The target is a helix-turn-helix transcriptional regulator from Sphingomonadales.

Target sequence: MPIKSASDAPASEHLIFARRLKEARKEIGLSQGRLSELAGLDRSYISNLERGSANPSLLKMSQLARIVGRSVSDLLRG

Starting nanobody (VHH), numbered sequentially along the chain: QVQLQESGGGLVQPGGSLTLSCAASGYTFGIAGMGWFRQAPGKENEGVAAILIAVGYTTYADSVKGRFTISRDNAKDTVYLRMNSLKPEDTAIYYCASKVYDSAARRYLDYWGQGTQVTVSS

Backbone model:
Amino acid sequence: MPIKSASDAPASEHLIFARRLKEARKEIGLSQGRLSELAGLDRSYISNLERGSANPSLLKMSQLARIVGRSVSDLLRG
Amino acid sequence: QVQLQESGGGLVQPGGSLTLSCAASGYTFGIAGMGWFRQAPGKENEGVAAILIAVGYTTYADSVKGRFTISRDNAKDTVYLRMNSLKPEDTAIYYCASKVYDSAARRYLDYWGQGTQVTVSS
Repeated sequence: MPIKSASDAPASEHLIFARRLKEARKEIGLSQGRLSELAGLDRSYISNLERGSANPSLLKMSQLARIVGRSVSDLLRG
Repeated sequence: QVQLQESGGGLVQPGGSLTLSCAASGYTFGIAGMGWFRQAPGKENEGVAAILIAVGYTTYADSVKGRFTISRDNAKDTVYLRMNSLKPEDTAIYYCASKVYDSAARRYLDYWGQGTQVTVSS
């Protein structure tokens, strides 16, 4: 049975990013579908990300932050 | 703080064209979107067109689709509203607005320009 390492534990930063992204998306009036389209990502990925089920790369977080007019660091502030 | 300066309003005949400009200054890095609203005498404020600054995604009110085009020049922190096929019912004060994220308040705030009059009359 594989043992998950400490590096596999969900980072609170990803959960914070997911919540802040969802708030920002709603505030500027974007659906998940429209955000996924603008980001070049699958809609299911945006849904999973906002539920905290995805582990986005820094590049993906940066792309999403730019669309909503914020920085990654700002979206990661708890 | 974001300041918005509109220009380009005026008197035009029906069927004519006019281009409005809105130059943003101050904390422009926080601007997520910019757009145009209008208010005619005796009517409520109406959204006309909007653009997401980073990606150029645009939206329009149904009453102006096909006639008005919003565009951006991010190097100048400026958005434009090209208005074609103008009608008397387009007569209004046109206001530029921006939606700016305020990290201290942790929400988006709206900033407004002073407005520019557009009059469509023969």

All structures and effects on binding described here are computed predictions, and none is a measurement.

## Step 1: positions 52 and 108

In p.Leu52Val/p.Tyr108Lys, the binder loses CDR2 Leu52, which rests on target Leu30, and CDR3 Tyr108, which covers target Ala24, Glu27, Ile28 and Arg70 and hydrogen-bonds to the Val68 backbone. The variant's predicted affinity falls sharply, and the starting sequence remains the working design. No reliable binding arrangement emerges. Lysine may be a poor match for a partly nonpolar patch bordered by arginine.

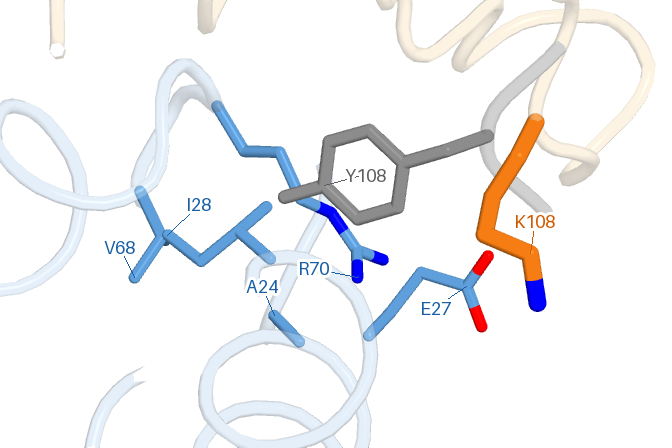
Close-up of p.Tyr108Lys, overlaid on the earlier pose, near target Glu27, Ile28 and Arg70, with the old side chain gray, the new one orange and target residues blue. Dashes in these pictures mark polar contacts in a single prediction; the text goes by what most predictions agree on, which may be fewer bonds.

## Step 2: positions 101 and 108

The pair p.Tyr101Arg/p.Tyr108Met replaces two CDR3 tyrosines, Tyr108 and Tyr101; the latter lies against target Arg70 and Asp74 and hydrogen-bonds to Arg70. The variant shows greatly reduced predicted binding and is dropped. Its placement is uncertain. Both rings flanking target Arg70 are gone, and the incoming arginine may repel that residue.

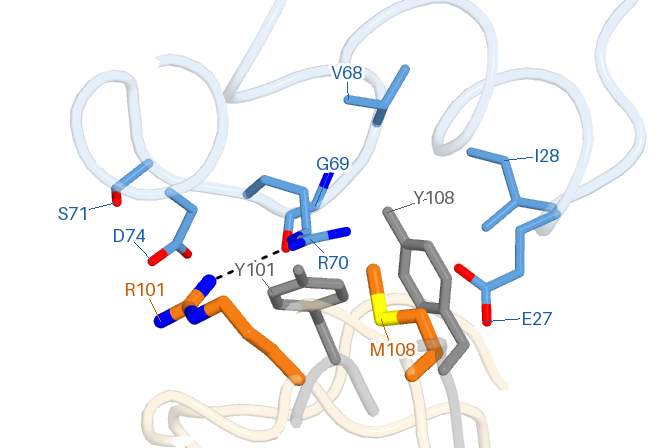
The p.Tyr101Arg/p.Tyr108Met substitutions beside target Glu27, Ile28, Arg70 and Asp74.

## Step 3: positions 52 and 55

In CDR2, p.Leu52Ser/p.Val55Ile changes the residues that meet target Leu30 and Leu38, respectively. The computed outcome is a large loss of binding, so the working design stands. The variant cannot be docked with confidence. Small, polar serine probably covers this hydrophobic surface poorly, although the added bulk of isoleucine could also contribute.

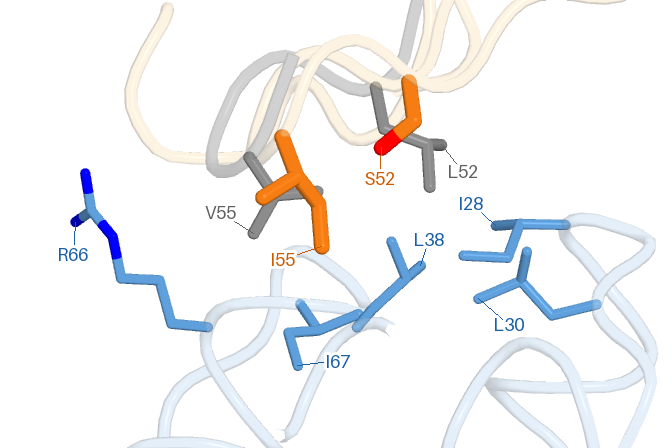
The p.Leu52Ser/p.Val55Ile substitutions near target Leu30, Leu38 and Ile67.

## Step 4: positions 57 and 108

The next variant, p.Tyr57Asn/p.Tyr108Lys, again replaces Tyr108, together with CDR2 Tyr57, which spans target Leu30, Arg34 and Leu38 and hydrogen-bonds to Arg34. The predicted effect on binding is strongly detrimental, and neither substitution is kept. No dependable pose results. Asparagine can form hydrogen bonds but likely lacks the surface to cover both target leucines.

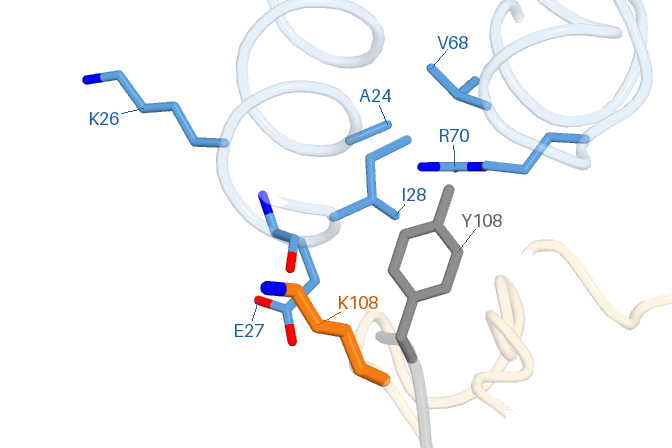
The p.Tyr108Lys substitution, overlaid on the earlier pose, near target Ala24, Glu27 and Ile28.

## Step 5: positions 101 and 103

With p.Tyr101Arg/p.Ser103Asn, CDR3 changes at Tyr101, the partner of target Arg70 and Asp74, and at Ser103, which only grazes Asp74. Once these are installed, the nanobody is expected to be an inferior binder, and it is set aside. Its contacts are unresolved. As in step 2, repulsion from target Arg70 may outweigh any attraction to Asp74.

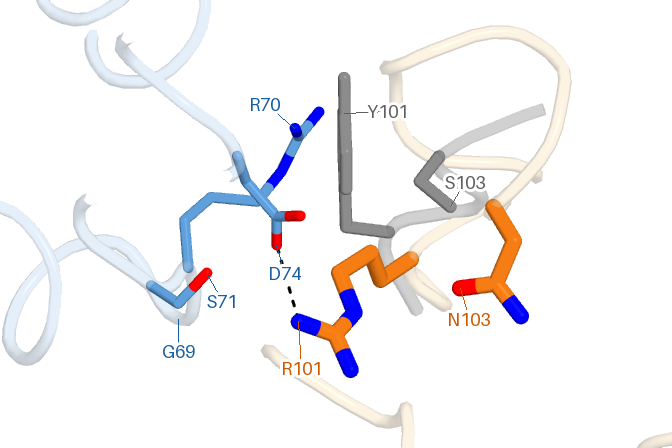
The p.Tyr101Arg/p.Ser103Asn substitutions beside target Arg70 and Asp74.

## Step 6: positions 32 and 57

The pair p.Ala32Ser/p.Tyr57Glu alters CDR1 Ala32, in faint contact with target Ile28, Val68 and Gly69, and Tyr57, on target Leu30, Arg34 and Leu38. The prediction reads as a major loss for binding, and the pair is discarded. No credible complex forms in the model. Glutamate could in principle pair with target Arg34, but probably cannot replace a ring against the leucines.

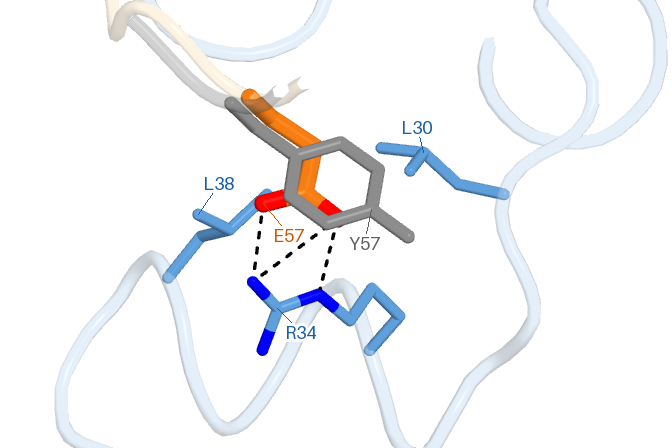
The p.Tyr57Glu substitution near target Leu30, Arg34 and Leu38.

## Step 7: positions 106 and 108

In p.Arg106Glu/p.Tyr108Arg, the binder reverses the charge of CDR3 Arg106, which sits near the like-charged target Arg20, and replaces Tyr108 on the Glu27 and Ile28 patch. Predicted affinity decreases, leaving the working design unchanged. The binding mode is indeterminate. Any relief of repulsion at position 106 may be offset by a new positive charge near target Arg70.

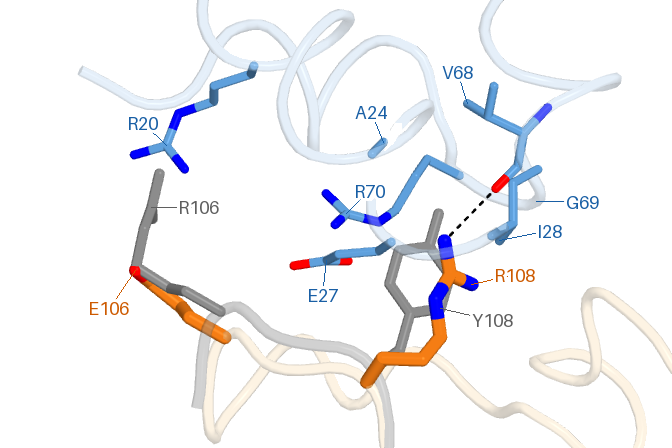
The p.Arg106Glu/p.Tyr108Arg substitutions near target Arg20, Glu27 and Arg70.

## Step 8: positions 52 and 106

The variant p.Leu52Gln/p.Arg106Ser puts neutral polar residues in place of Leu52, against target Leu30, and Arg106, near target Arg20. It shows reduced binding in the prediction and is not retained. Again the model settles on no clear pose. Glutamine's amide may suit the target's leucine surface poorly, and removing the like charge does not rescue the pair.

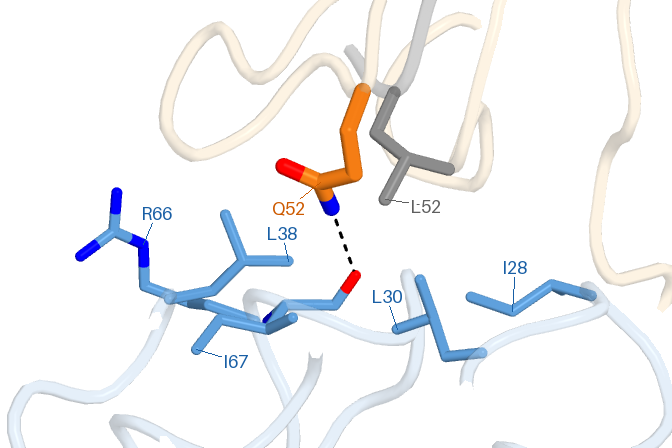
The p.Leu52Gln substitution near target Ile28, Leu30 and Leu38.

## Step 9: positions 32 and 33

In CDR1, p.Ala32Tyr/p.Gly33Lys enlarges Ala32, which brushes target Ile28, Val68 and Gly69, and Gly33, which has no stable contact. The predicted outcome is a gain in binding, and this variant becomes the working design.

Tyr32 presses against target Ile28, Ile67 and Val68, while Lys33 makes no steady contact. Binder Leu52 moves from target Leu30 to Leu38, and Arg106 gains a hydrogen bond to the target's Gly78 backbone. Binder Val55 and Tyr108 lose contact with target Leu38 and Arg70, respectively. The ring plausibly fills hydrophobic space that alanine leaves empty, though its effect is not separated from that of Lys33.

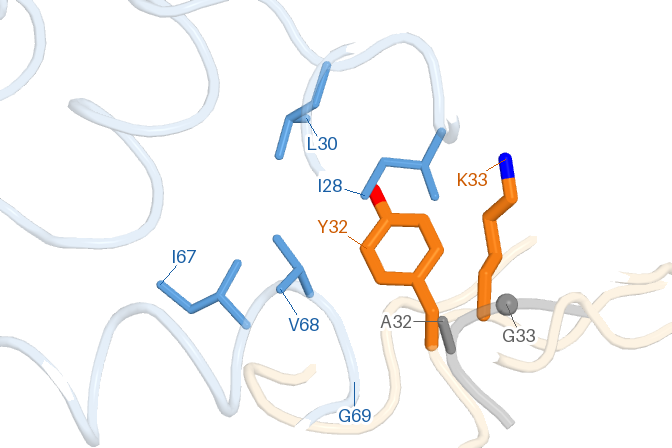
The p.Ala32Tyr/p.Gly33Lys substitutions near target Ile28, Ile67 and Val68.

## Step 10: positions 99 and 101

The CDR3 pair p.Lys99Leu/p.Tyr101Trp replaces Lys99, which lies on target Ile28, and Tyr101, which contacts and hydrogen-bonds to target Arg70. The modelled effect on binding is severely detrimental, so the step 9 design stays. The variant has no well-defined pose. Leucine removes a positive charge near target Glu27, and tryptophan removes the hydroxyl; either could matter.

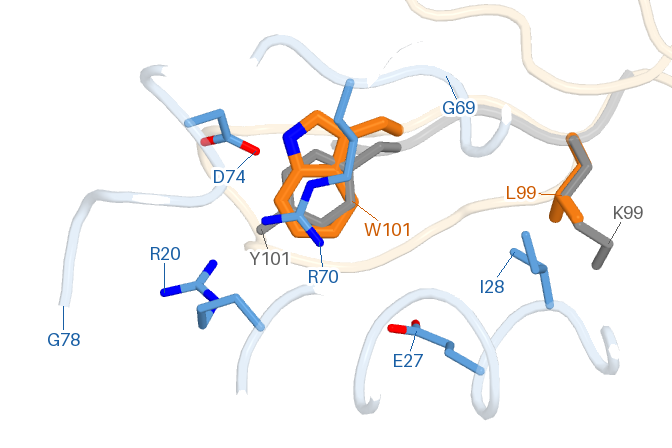
The p.Lys99Leu/p.Tyr101Trp substitutions near target Glu27, Ile28, Arg70 and Asp74.

## Step 11: positions 32 and 106

In p.Tyr32Gly/p.Arg106Thr, the binder gives up the ring on target Ile28, Ile67 and Val68 and the arginine bonded to the target's Gly78 backbone. So modified, it is predicted to be a far inferior binder and is rejected.

Gly32 only skims target Val68, and Thr106 only skims Arg20. Binder Lys33 gains a hydrogen bond to the target's Ile28 backbone, Lys99 reaches Glu27, and Leu52 returns from Leu38 to Leu30. These adjustments apparently cannot make up for two large side chains.

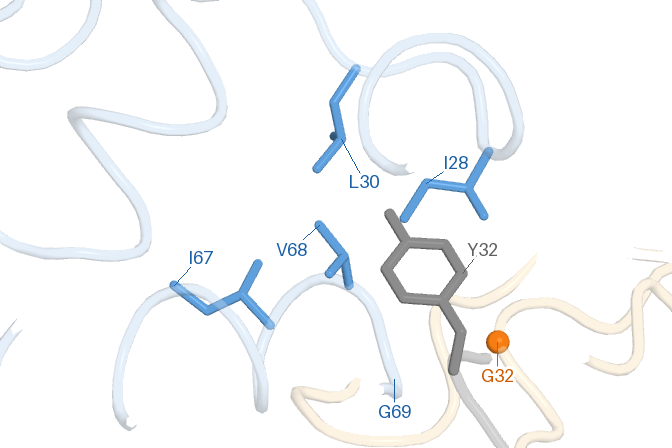
The p.Tyr32Gly substitution near target Ile28, Ile67 and Val68.

## Step 12: positions 57 and 108

The pair p.Tyr57Lys/p.Tyr108Trp changes Tyr57, on target Arg34 and Leu38, and Tyr108, which covers target Ala24, Glu27 and Ile28 and hydrogen-bonds to Glu27 and Val68. By computation this is a heavy loss for binding, and it is not carried forward. No trustworthy pose is found. Lysine likely repels target Arg34, and tryptophan may be too bulky for its site.

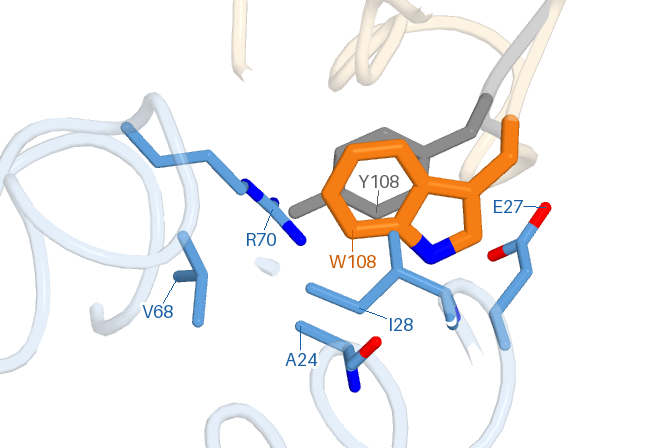
The p.Tyr108Trp substitution, overlaid on the earlier pose, near target Glu27, Ile28 and Val68.

## Step 13: positions 32 and 108

The substitutions p.Tyr32Leu/p.Tyr108Asn replace the two binder tyrosines that share target Ile28 and Val68. The variant's expected affinity decreases, and the working design is retained.

The binder shifts, with Leu32 on target Ile28 and Gly69 and Asn108 making only glancing contact with Glu27 and Arg70. In CDR2, Leu52 trades target Leu38 for Ile28 and Leu30, and Tyr57 regains Leu30, but Ala54 leaves Arg66. Binder Tyr101 also loses its hydrogen bond to target Arg70. Leucine may be an incomplete substitute for the ring at position 32.

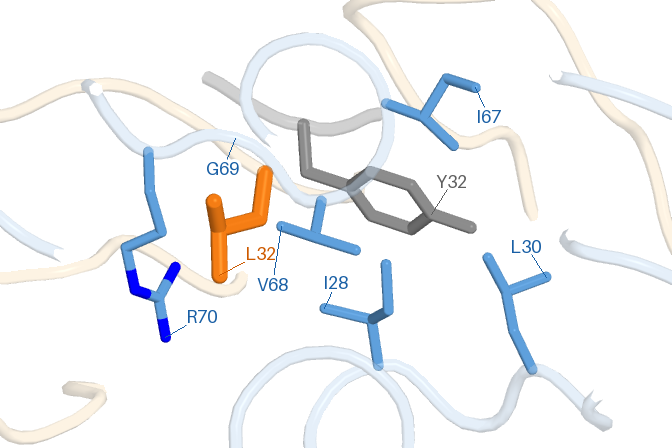
The p.Tyr32Leu substitution near target Ile28, Val68 and Gly69.

## Step 14: positions 52 and 53

The conservative CDR2 pair p.Leu52Ile/p.Ile53Val alters Leu52, now on target Leu38, and Ile53, which has no persistent contact. The variant shows improved predicted binding and becomes the working design. Ile52 still meets target Leu38, and Val53 makes no steady contact, so the contacts do not explain the gain. A subtle change in loop shape is possible.

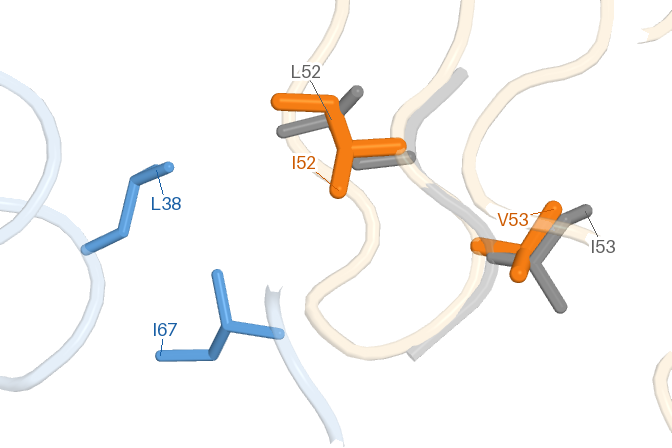
The p.Leu52Ile/p.Ile53Val substitutions near target Leu38 and Ile67.

## Step 15: positions 32 and 99

In p.Tyr32Arg/p.Lys99Tyr, a ring and a positive charge trade places between binder position 32, on target Ile28, Ile67 and Val68, and position 99, on Ile28. The outcome is a large predicted loss of binding, and the step 14 design stands. The variant cannot be placed reliably. Arginine probably suits the nonpolar patch poorly, while position 99 loses its charge near target Glu27.

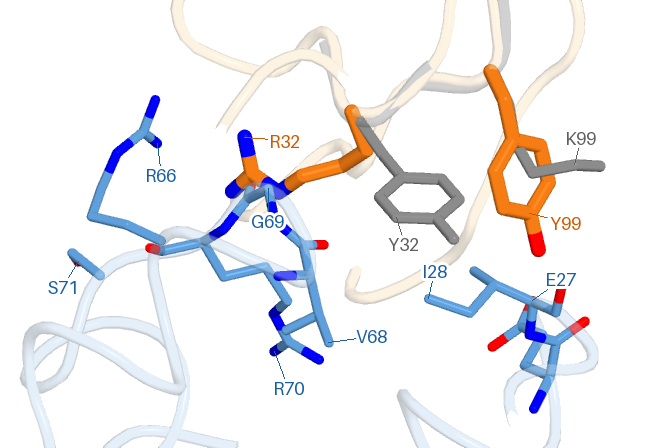
The p.Tyr32Arg/p.Lys99Tyr substitutions, overlaid on the earlier pose, near target Glu27, Ile28 and Val68.

## Step 16: positions 30 and 108

The pair p.Gly30Asn/p.Tyr108Ala changes CDR1 Gly30, which grazes target Gly69, and Tyr108, which contacts target Ala24, Glu27, Ile28 and Arg70 and hydrogen-bonds to Glu27 and Val68. The predicted effect on binding is favorable, and both substitutions enter the working design.

Asn30 has no stable contact and Ala108 touches only target Glu27, but the binder repositions. Tyr32 leaves target Ile67 and Val68, reaches Gly69 and hydrogen-bonds to Glu27. Binder Lys33 bonds to the target's Ile28 backbone, while Lys99 leaves Ile28 and now forms a salt bridge with Glu27. Alanine may make room for this arrangement, which larger replacements might obstruct, although a contribution from Asn30 cannot be excluded.

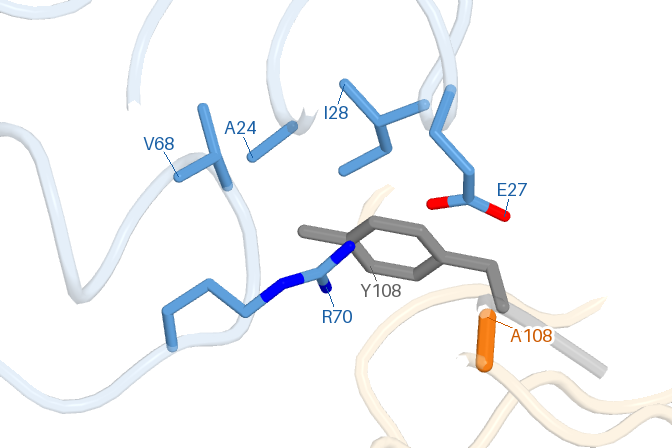
The p.Tyr108Ala substitution near target Ala24, Glu27, Ile28 and Arg70.

## Step 17: positions 32 and 106

In p.Tyr32Arg/p.Arg106Val, the binder replaces Tyr32, on target Glu27, Ile28 and Gly69, and Arg106, which lies along target Arg77 and near Arg20. With these installed, the model predicts a much inferior binder, and the step 16 design is kept.

Arg32 contacts target Gly69 and bonds to its backbone but leaves Glu27 and Ile28; Val106 still touches Arg77. Binder Tyr101 gains a hydrogen bond to target Asp74, but Ser103 loses one, and the Lys99 salt bridge disappears. Weakened engagement of target Glu27 is a likely cause.

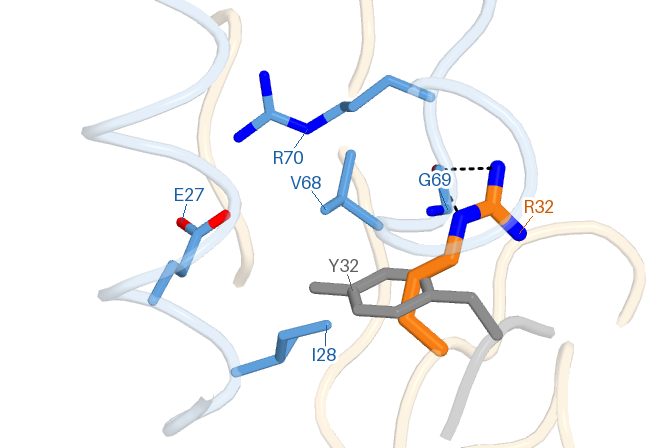
The p.Tyr32Arg substitution near target Glu27, Ile28 and Gly69.

## Step 18: positions 101 and 106

The pair p.Tyr101Trp/p.Arg106Lys keeps an aromatic ring at the binder position facing target Arg70 and Asp74, and a positive charge at the one near Arg20 and Arg77. The prediction marks it as a loss for binding, so it is not adopted. Trp101 retains both contacts and adds a hydrogen bond to target Asp74, while Lys106 stays on Arg77, away from Arg20. These contacts do not account for the decline.

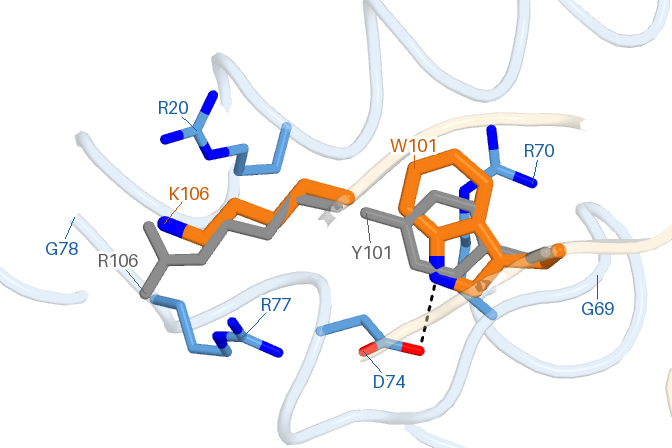
The p.Tyr101Trp/p.Arg106Lys substitutions near target Arg20, Arg70, Asp74 and Arg77.

## Step 19: positions 52 and 108

The variant p.Ile52Leu/p.Ala108Phe restores leucine in place of Ile52, now on target Ile28 and Leu30, and puts a ring in place of Ala108, on target Glu27. Predicted affinity drops steeply, and the working design is unchanged. No convincing pose remains. Phenylalanine may crowd the arrangement around target Glu27, though the reversion at position 52 could share responsibility.

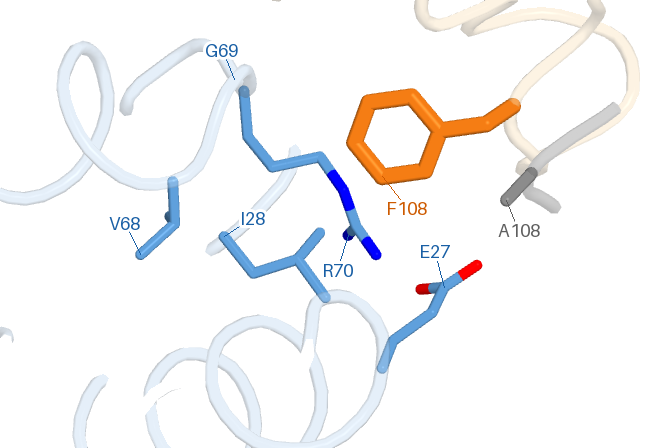
The p.Ala108Phe substitution near target Glu27, Ile28 and Arg70.

## Overall best design

The step 16 design is the best overall, with a confidently modelled interface and far better predicted binding than the start. It carries p.Gly30Asn/p.Ala32Tyr/p.Gly33Lys/p.Leu52Ile/p.Ile53Val/p.Tyr108Ala.

Final sequence: QVQLQESGGGLVQPGGSLTLSCAASGYTFNIYKMGWFRQAPGKENEGVAAIIVAVGYTTYADSVKGRFTISRDNAKDTVYLRMNSLKPEDTAIYYCASKVYDSAARRALDYWGQGTQVTVSS

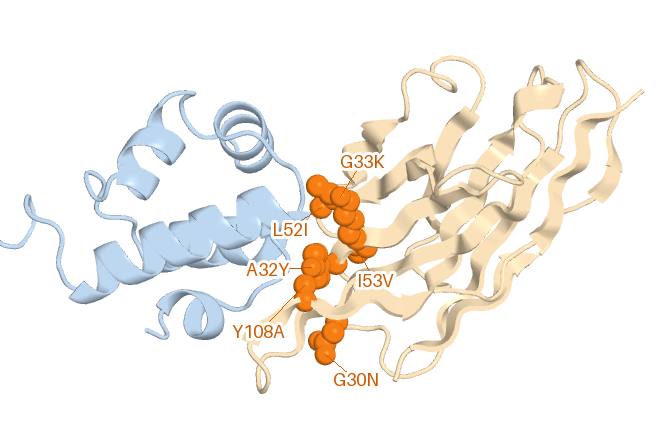
The whole final complex, with the target pale blue, the binder pale orange and side chains that differ from the start as orange spheres.

## What the predictions favor

Every substitution was tried as half of a pair, so single-position preferences are inferences. Around the target's helical Glu27 and Ile28, the predictions favor binder Tyr32 for packing and hydrogen bonding, Lys33 for a backbone hydrogen bond, Lys99 for a salt bridge, and a small Ala108 alongside.

The target's hydrophobic Ile28, Leu30, Leu38 and Ile67 are best matched by branched nonpolar residues, binder Ile52 and Val55, with Ala54 against target Arg66. Binder Tyr57 both covers the target leucines and bonds to Arg34. In CDR3, Tyr101 lies on target Arg70 and Asp74, and Ser103 hydrogen-bonds to Asp74 and Arg77. Binder Arg106 rests on target Arg77 despite their like charges, and no variant replacing it improves predicted binding.

The predictions disfavor variants that replace binder Tyr32, Tyr57, Lys99 or Tyr101, make position 52 smaller or polar, or put charged or bulky replacements at position 108.